# Fitting a helical minibinder to a DUF4399 domain

A methionine sat in a loop of our target, offering its flexible, oily side chain to a partner. That target was a DUF4399 domain-containing protein from a Chloroflexota bacterium, and the partner was an 82-residue minibinder. All the structures here were modeled, so every effect on binding is a prediction rather than a measurement.

The target sequence: MTISVQWTGPELVPAANATRLEDYHLHYFLDEDATPYLNTSTLTPVPMGNPRIVHTANLQVPFEGVPAGSHTVTVMLSGSNHITVTPPLSAQVTFTAQ

The starting binder: SPPGGLSSREYREYMRMAEEAAREIRRARSPAERVRLALEAYFEGYRGIRALLPSVPDEEFERRLAPAHADYTRLIQEALAQ

Backbone model:
């Protein structure tokens, strides 16, 4: 299953290539609760190393090996420090995997 | 030695950056300055450790960094809470 995002803002920059805080990228949360990272007073970066949380500048993300049934992907814009923007900019999509 | 994917030297350098940033956050005179310093610390730490592993592809780099990034984040969060 490939998730696609329409984006009309500034060109996205991979975190590895970022040179300033305002170089933005996306986090895709497959069946993960994104609420702890939504523009919170804790200033908590989105964690690394979880295969269900993808951070990329790509507007299309394939998810492989997704179990059959209903799934939800939350997409959130963040700065190069992996902190979500203020105010939050996010979208959510639900799909059914076969 | 550190878990997973960083050498002891890489881990020590990354954590040195965290401790320096944490010290600056604790010294800050306003809540707004503490927030600014924390946002910068997350960015500068990532950029700094990325530069120490320039040949490592992004997916592997982030996998190797993940445990240390959690430690880094903990130190920044502790400083923000003080």
């Amino acid at each position: 299953m490939t998730i696609s995002v329409q984006w009309t803002g500034p060109e996205l920059v991979p975190a590895a290539n970022a040179t300033r805080l305002e170089d933005y990228h996306l986090h895709y949360f497959l069946d993960e609760d994104a609420t702890p990272y939504l523009n919170t007073s804790t200033l908590t970066p989105v964690p690394m190393g979880n295969p269900r949380i993808v951070h990329t500048a790509n507007l299309q993300v394939p998810f492989e090996g997704v179990p059959a049934g209903s799934h939800t992907v939350t997409v959130m814009l963040s700065g190069s420090n992996h902190i979500t923007v203020t105010p939050p900019l996010s979208a959510q999509v639900t799909f059914t995997a076969q | 030695s550190p878990p997973g994917g960083l050498s002891s030297r890489e881990y020590r350098e990354y954590m040195r950056m965290a401790e320096e940033a944490a010290r600056e956050i604790r010294r800050a005179r306003s809540p707004a300055e503490r927030v600014r310093l924390a946002l910068e610390a997350y960015f500068e730490g990532y950029r700094g450790i990325r530069a120490l592993l320039p040949s490592v592809p992004d997916e592997e780099f982030e996998r190797r960094l993940a445990p240390a990034h959690a430690d880094y984040t903990r130190l920044i969060q502790e400083a923000l809470a003080q």

Binder helix 3 lay against that methionine, M48, while helix 2 reached the target loops around L21 and N81. Each variant was compared with its parent, the best design up to that point. Mutations always refer to the binder.

## The aromatic face of helix 2

We began with F43R. The phenylalanine had nestled among target A18, T19, R20, L21, S80 and N81. Computed binding went down sharply, and the binder could not be placed reliably. A flexible, charged chain was probably a poor substitute for a flat ring spanning two loops.

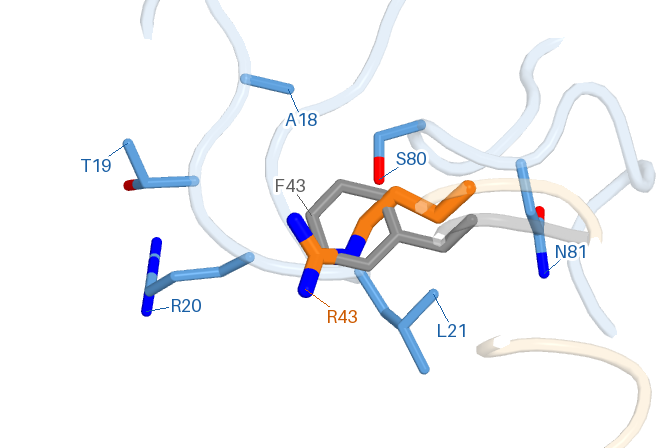
F43R beside target A18–L21, S80 and N81, with the old side chain gray, the new one orange and the target blue. The close-ups each come from a single predicted structure, whose polar contacts are dashed; only those that persist from model to model count as bonds in the text.

F43I put a nonpolar side chain among those same target residues. It brought a large predicted loss, again without a dependable pose. Hydrophobicity alone was apparently insufficient, which pointed to the ring's shape and reach.

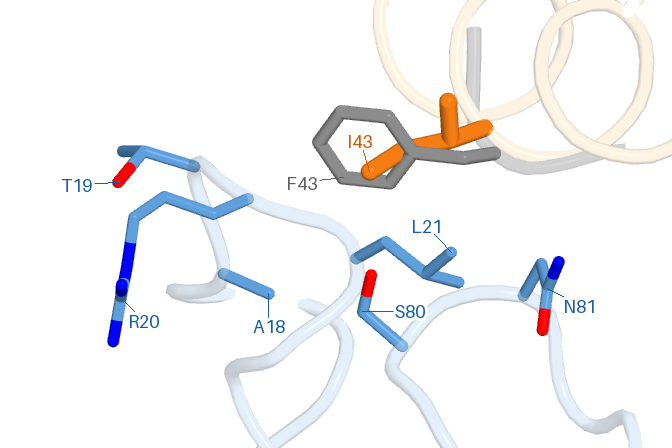
F43I with target A18–L21, S80 and N81.

Next came Y42F/R47A/H69F/T73Q. Binder Y42 had hydrogen-bonded to the target's L43 backbone and touched its P45, N81 and I83, while R47 grazed target A18 and T19. Binder H69 and T73 shared target P45, with H69 also reaching M48. Computed binding fell steeply. No convincing complex emerged, and the blame could not be assigned to one mutation.

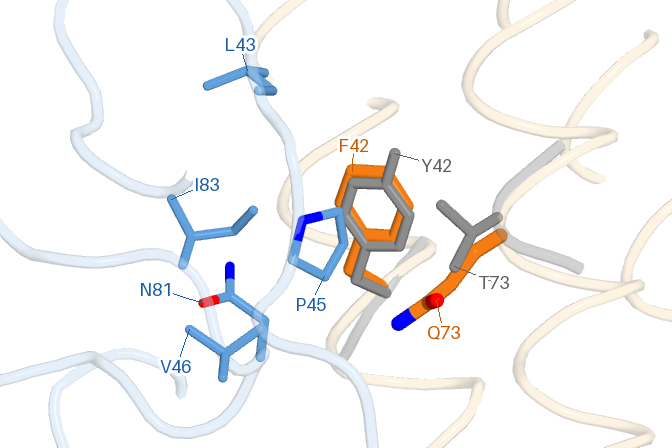
Y42F and T73Q near target L43, P45, V46, N81 and I83.

## Along the target loop from L43 to M48

A38V enlarged a helix 2 alanine that had only brushed target L43. The result was a predicted gain, and this variant became the parent. The valine rested against L43, its extra methyl groups plausibly filling a hydrophobic gap. Binder L80 also picked up target T42, although Y42 lost its hydrogen bond and F43 let go of target A18 and N81.

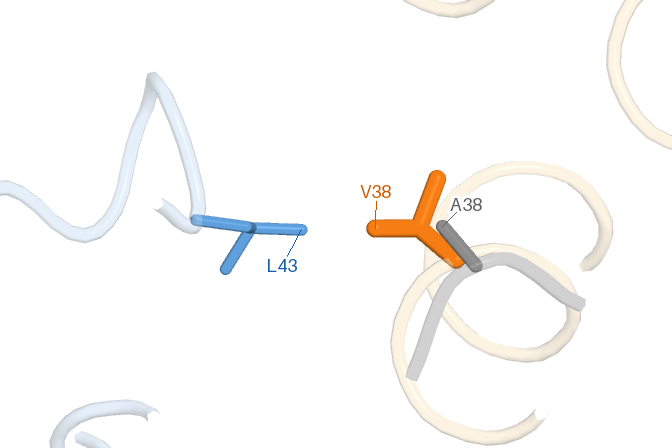
A38V next to target L43.

L65A shortened a helix 3 leucine that lay on target M48. Computed binding held steady, and the parent was kept. The alanine scarcely reached M48 and binder Q77 lost its hydrogen bonds, but Y42 recovered its bond to target L43, so the changes may have offset each other.

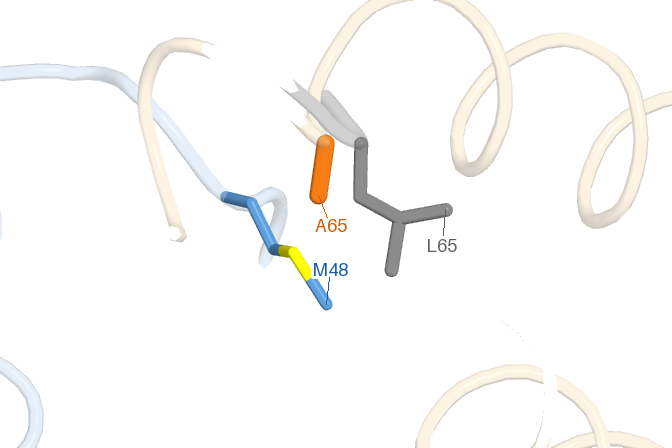
L65A next to target M48.

H69M replaced the helix 3 histidine lying across target P45 and M48. Computed binding went down. The new methionine kept M48 but missed P45, suggesting that the histidine ring was better shaped to cover both.

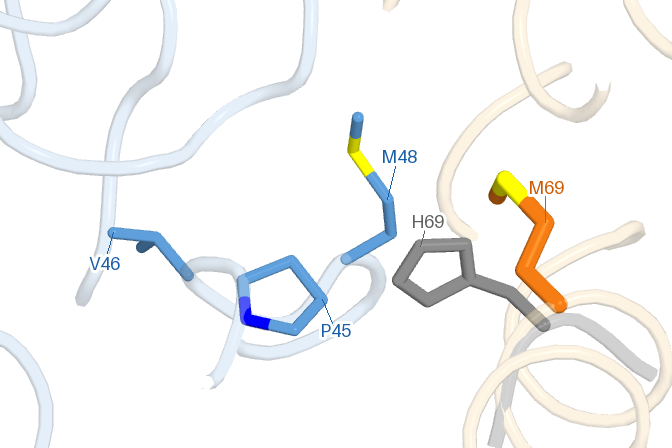
H69M with target P45, V46 and M48.

F43Y/E62H/L65F/H69Y changed both helices. In the parent, F43 touched target T19, R20, L21 and S80. The other three surrounded target M48, with E62 also bonding to target H55 and H69 touching P45. The predicted loss was large, and the binder's placement became uncertain. Crowding by bulkier side chains was possible, but no mutation was tested separately.

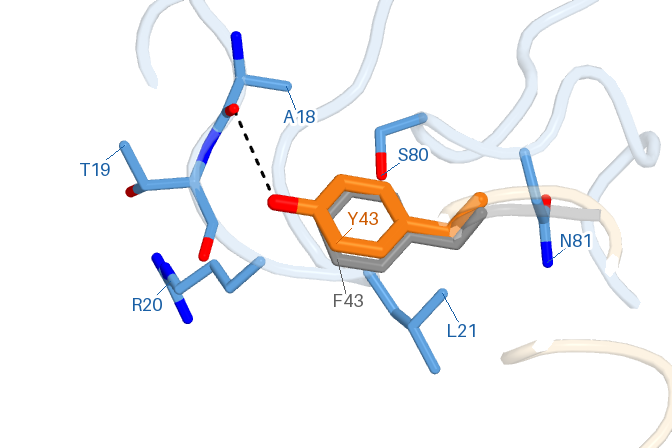
F43Y among target A18–L21, S80 and N81.

## Helix 2 near target L21

E40K reversed the charge of a glutamate that had just skimmed target L21. A predicted loss followed. The lysine found no lasting partner on the target, and binder L80 slipped off target T42. Those small changes did not really explain the result.

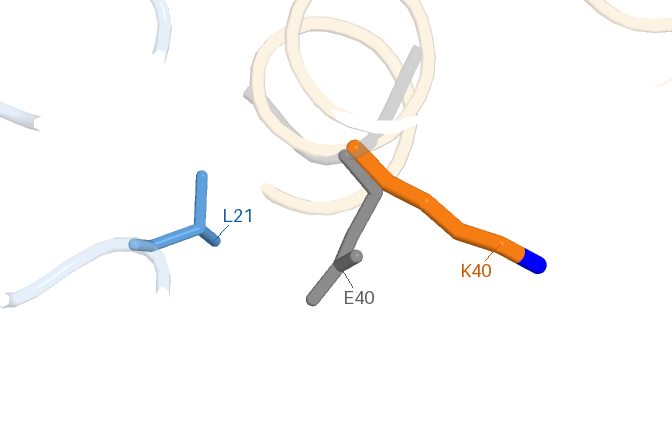
E40K near target L21.

L39I altered a leucine that leaned on target I83 and made a backbone hydrogen bond with target N81. Computed binding dropped. Isoleucine preserved that bond but touched target L21 instead of I83. Branching so near the backbone may have changed how the helix sat.

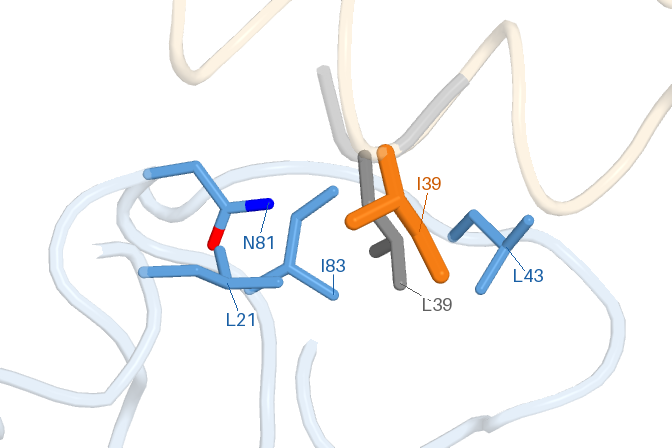
L39I with target L21, L43, N81 and I83.

## The contact face of helix 3

T73M lengthened a threonine that rested on target P45. This gave a predicted loss. The methionine still met P45, but binder Q77 and L80 both lost target T42, as though the longer chain had nudged the end of the helix.

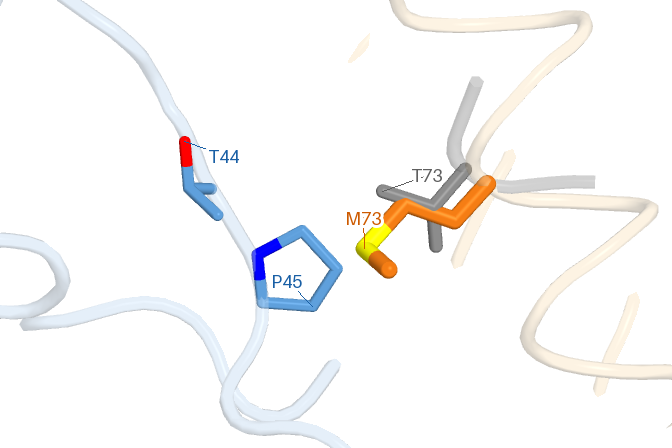
T73M beside target T44 and P45.

A66L added bulk where an alanine had sat directly against target M48. Computed binding plunged, leaving no trustworthy pose. The helix probably approached too closely there to accommodate a leucine.

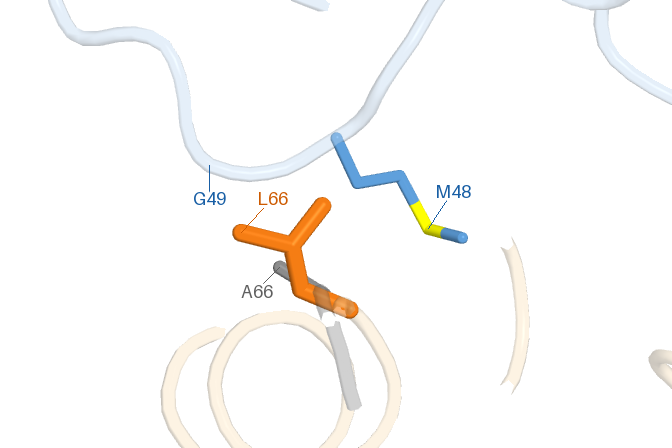
A66L beside target M48 and G49.

Q77R replaced a glutamine that hydrogen-bonded to the backbone of target T42 and L43. Predicted binding was essentially unchanged, so the parent stayed. Arginine bonded to target T44 instead, and binder Y42 regained its bond to L43, apparently an even trade.

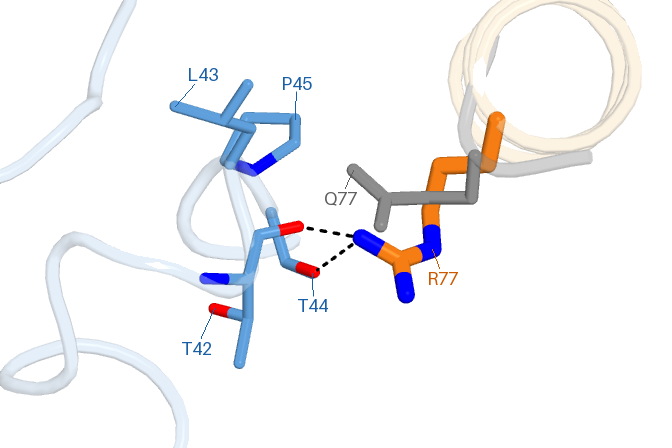
Q77R along target T42–P45.

## Across both helices

Then came L39R/E40A/Y46Q/L80V. In the parent, L39 met target N81 and I83, E40 skimmed target L21, Y46 lay on target M48, and L80 touched target T42. Computed binding went up, and all four mutations joined A38V in the new parent.

Binder Q46 now hydrogen-bonded to target H82 and the A15 backbone, and binder R50 gained a bond to the target's A16 backbone. R39 kept the backbone bond with target N81, while A40 and V80 made little or no contact. Glutamine's amide, both donor and acceptor, plausibly suited these polar groups, though its contribution was never isolated.

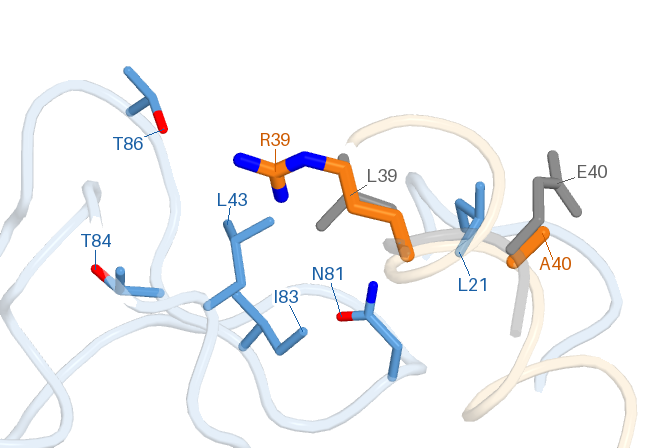
L39R and E40A with target L21, L43, N81, I83, T84 and T86.

In V38M/Y42M/F61W/Q77V, the original valine had touched target L43 and the tyrosine target P45, N81 and I83. The phenylalanine lay on target A16, and the glutamine grazed target T44 and P45. A large predicted loss resulted, with no reliable arrangement of the pair. Removing the tyrosine ring or overfilling the other contacts could have been responsible.

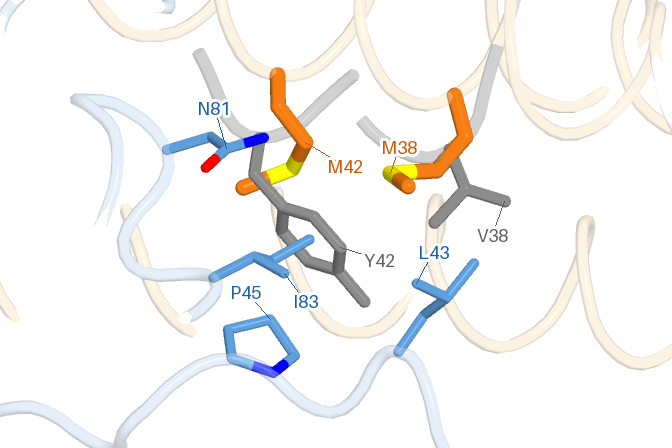
Y42M and V38M with target L43, P45, N81 and I83.

F43I/R50Q/L65K/A66R changed the ring between the target's L21 and S80 loops, the arginine bonded to target A16 and N17, and two residues on target M48. Computed binding went far down, and the pose was unresolved. F43I had already done similar damage alone, and long, charged chains beside M48 may have added to it.

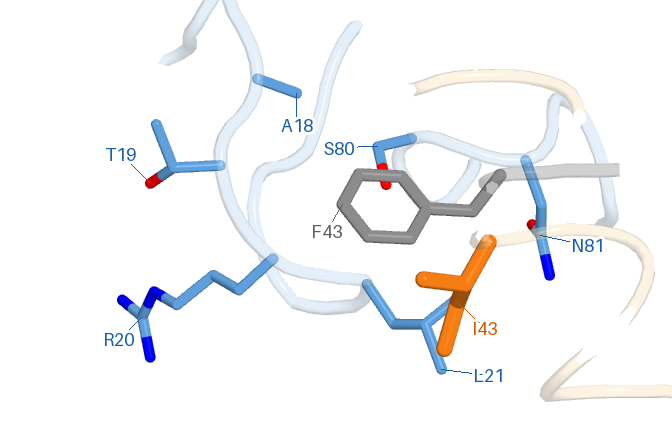
F43I, laid onto the earlier design's pose, with target A18–L21, S80 and N81.

## Around the target's short helix, A15 to N17

E62Q removed the charge from a helix 3 glutamate that, in this parent, touched target A16 and M48. It produced a predicted gain and was carried forward. The glutamine itself retained only M48. However, binder Q46 added a bond to the target's S80 backbone, and binder D58 gave up target N17 for contact with P14 and a bond to the A15 backbone. The benefit may therefore have come from better seating of neighboring residues.

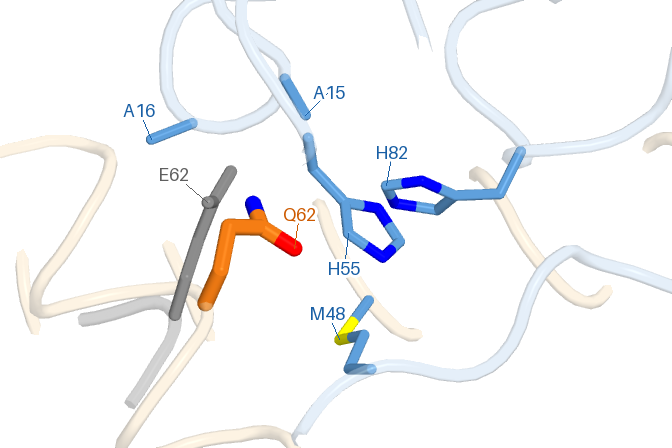
E62Q with target A15, A16, M48, H55 and H82.

D58L replaced that helix 3 aspartate, which touched target P14 and A16 and bonded to the backbone of A15 and A16. The predicted loss was severe, with no credible pose. Aspartate often accepts hydrogen bonds from free backbone NH groups at the start of a helix. It probably did so here, and leucine could not.

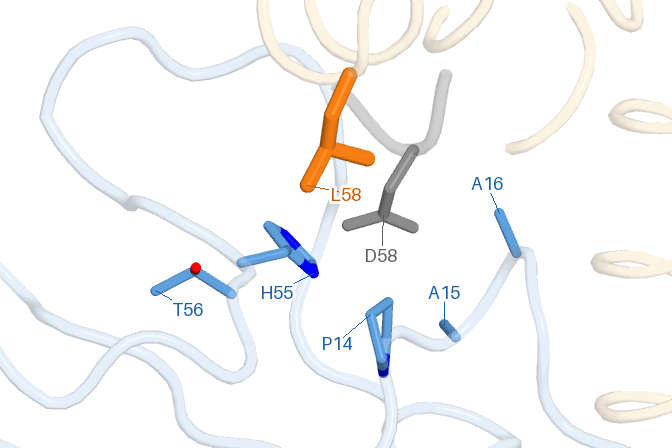
D58L with target P14, A15, A16, H55 and T56.

Y42F/R50E/F61I/L65F changed the tyrosine on target P45, N81 and I83, the arginine bonded to target A16 and N17, the phenylalanine on A16 and the leucine on M48. Computed binding went down. Binder F42 kept the tyrosine's partners, but E50 lost target N17, I61 lost target A16, and F65 hardly reached M48. A looser hold on the short helix was one possible cause among these combined changes.

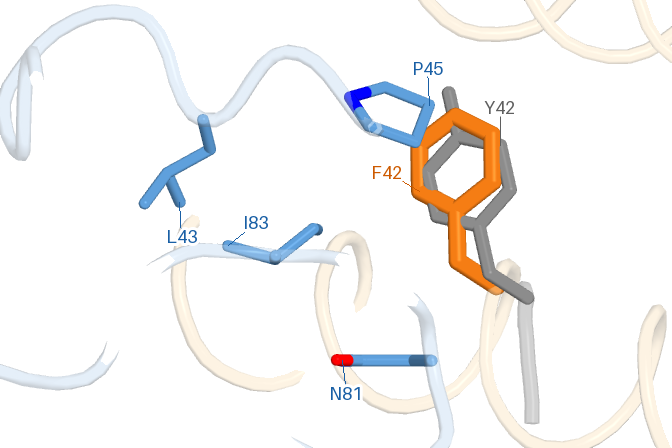
Y42F with target L43, P45, N81 and I83.

## The whole interface

The best design carried A38V/L39R/E40A/Y46Q/E62Q/L80V. It showed a large predicted gain over the start, with a confidently modeled interface.

Its sequence: SPPGGLSSREYREYMRMAEEAAREIRRARSPAERVRLVRAAYFEGQRGIRALLPSVPDEEFQRRLAPAHADYTRLIQEAVAQ

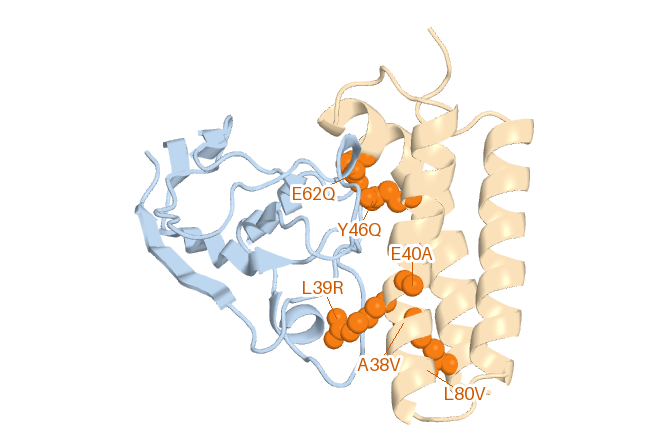
The final complex, with the target pale blue, the binder pale orange and side chains that differ from the start as orange spheres.

So what did this target want? On binder helix 2, the predictions favored phenylalanine at 43 between two target loops, and valine at 38 against target L43. The best design also kept an aromatic ring at 42, over target P45 and I83. On helix 3, they favored a close fit around target M48 and P45: a small alanine at 66, histidine at 69, a compact threonine at 73 and neutral glutamine at 62. Positions 65 and 77 each tolerated a substitution.

Around the target's short helix, the predictions favored hydrogen-bonding side chains, most clearly aspartate at 58, with glutamine at 46 and arginine at 50 supported only by combined mutations. They argued against replacing the ring at 43, adding bulk at 66 or 73, placing isoleucine at 39 or lysine at 40, and trading the backbone-bonding aspartate for a hydrophobic residue.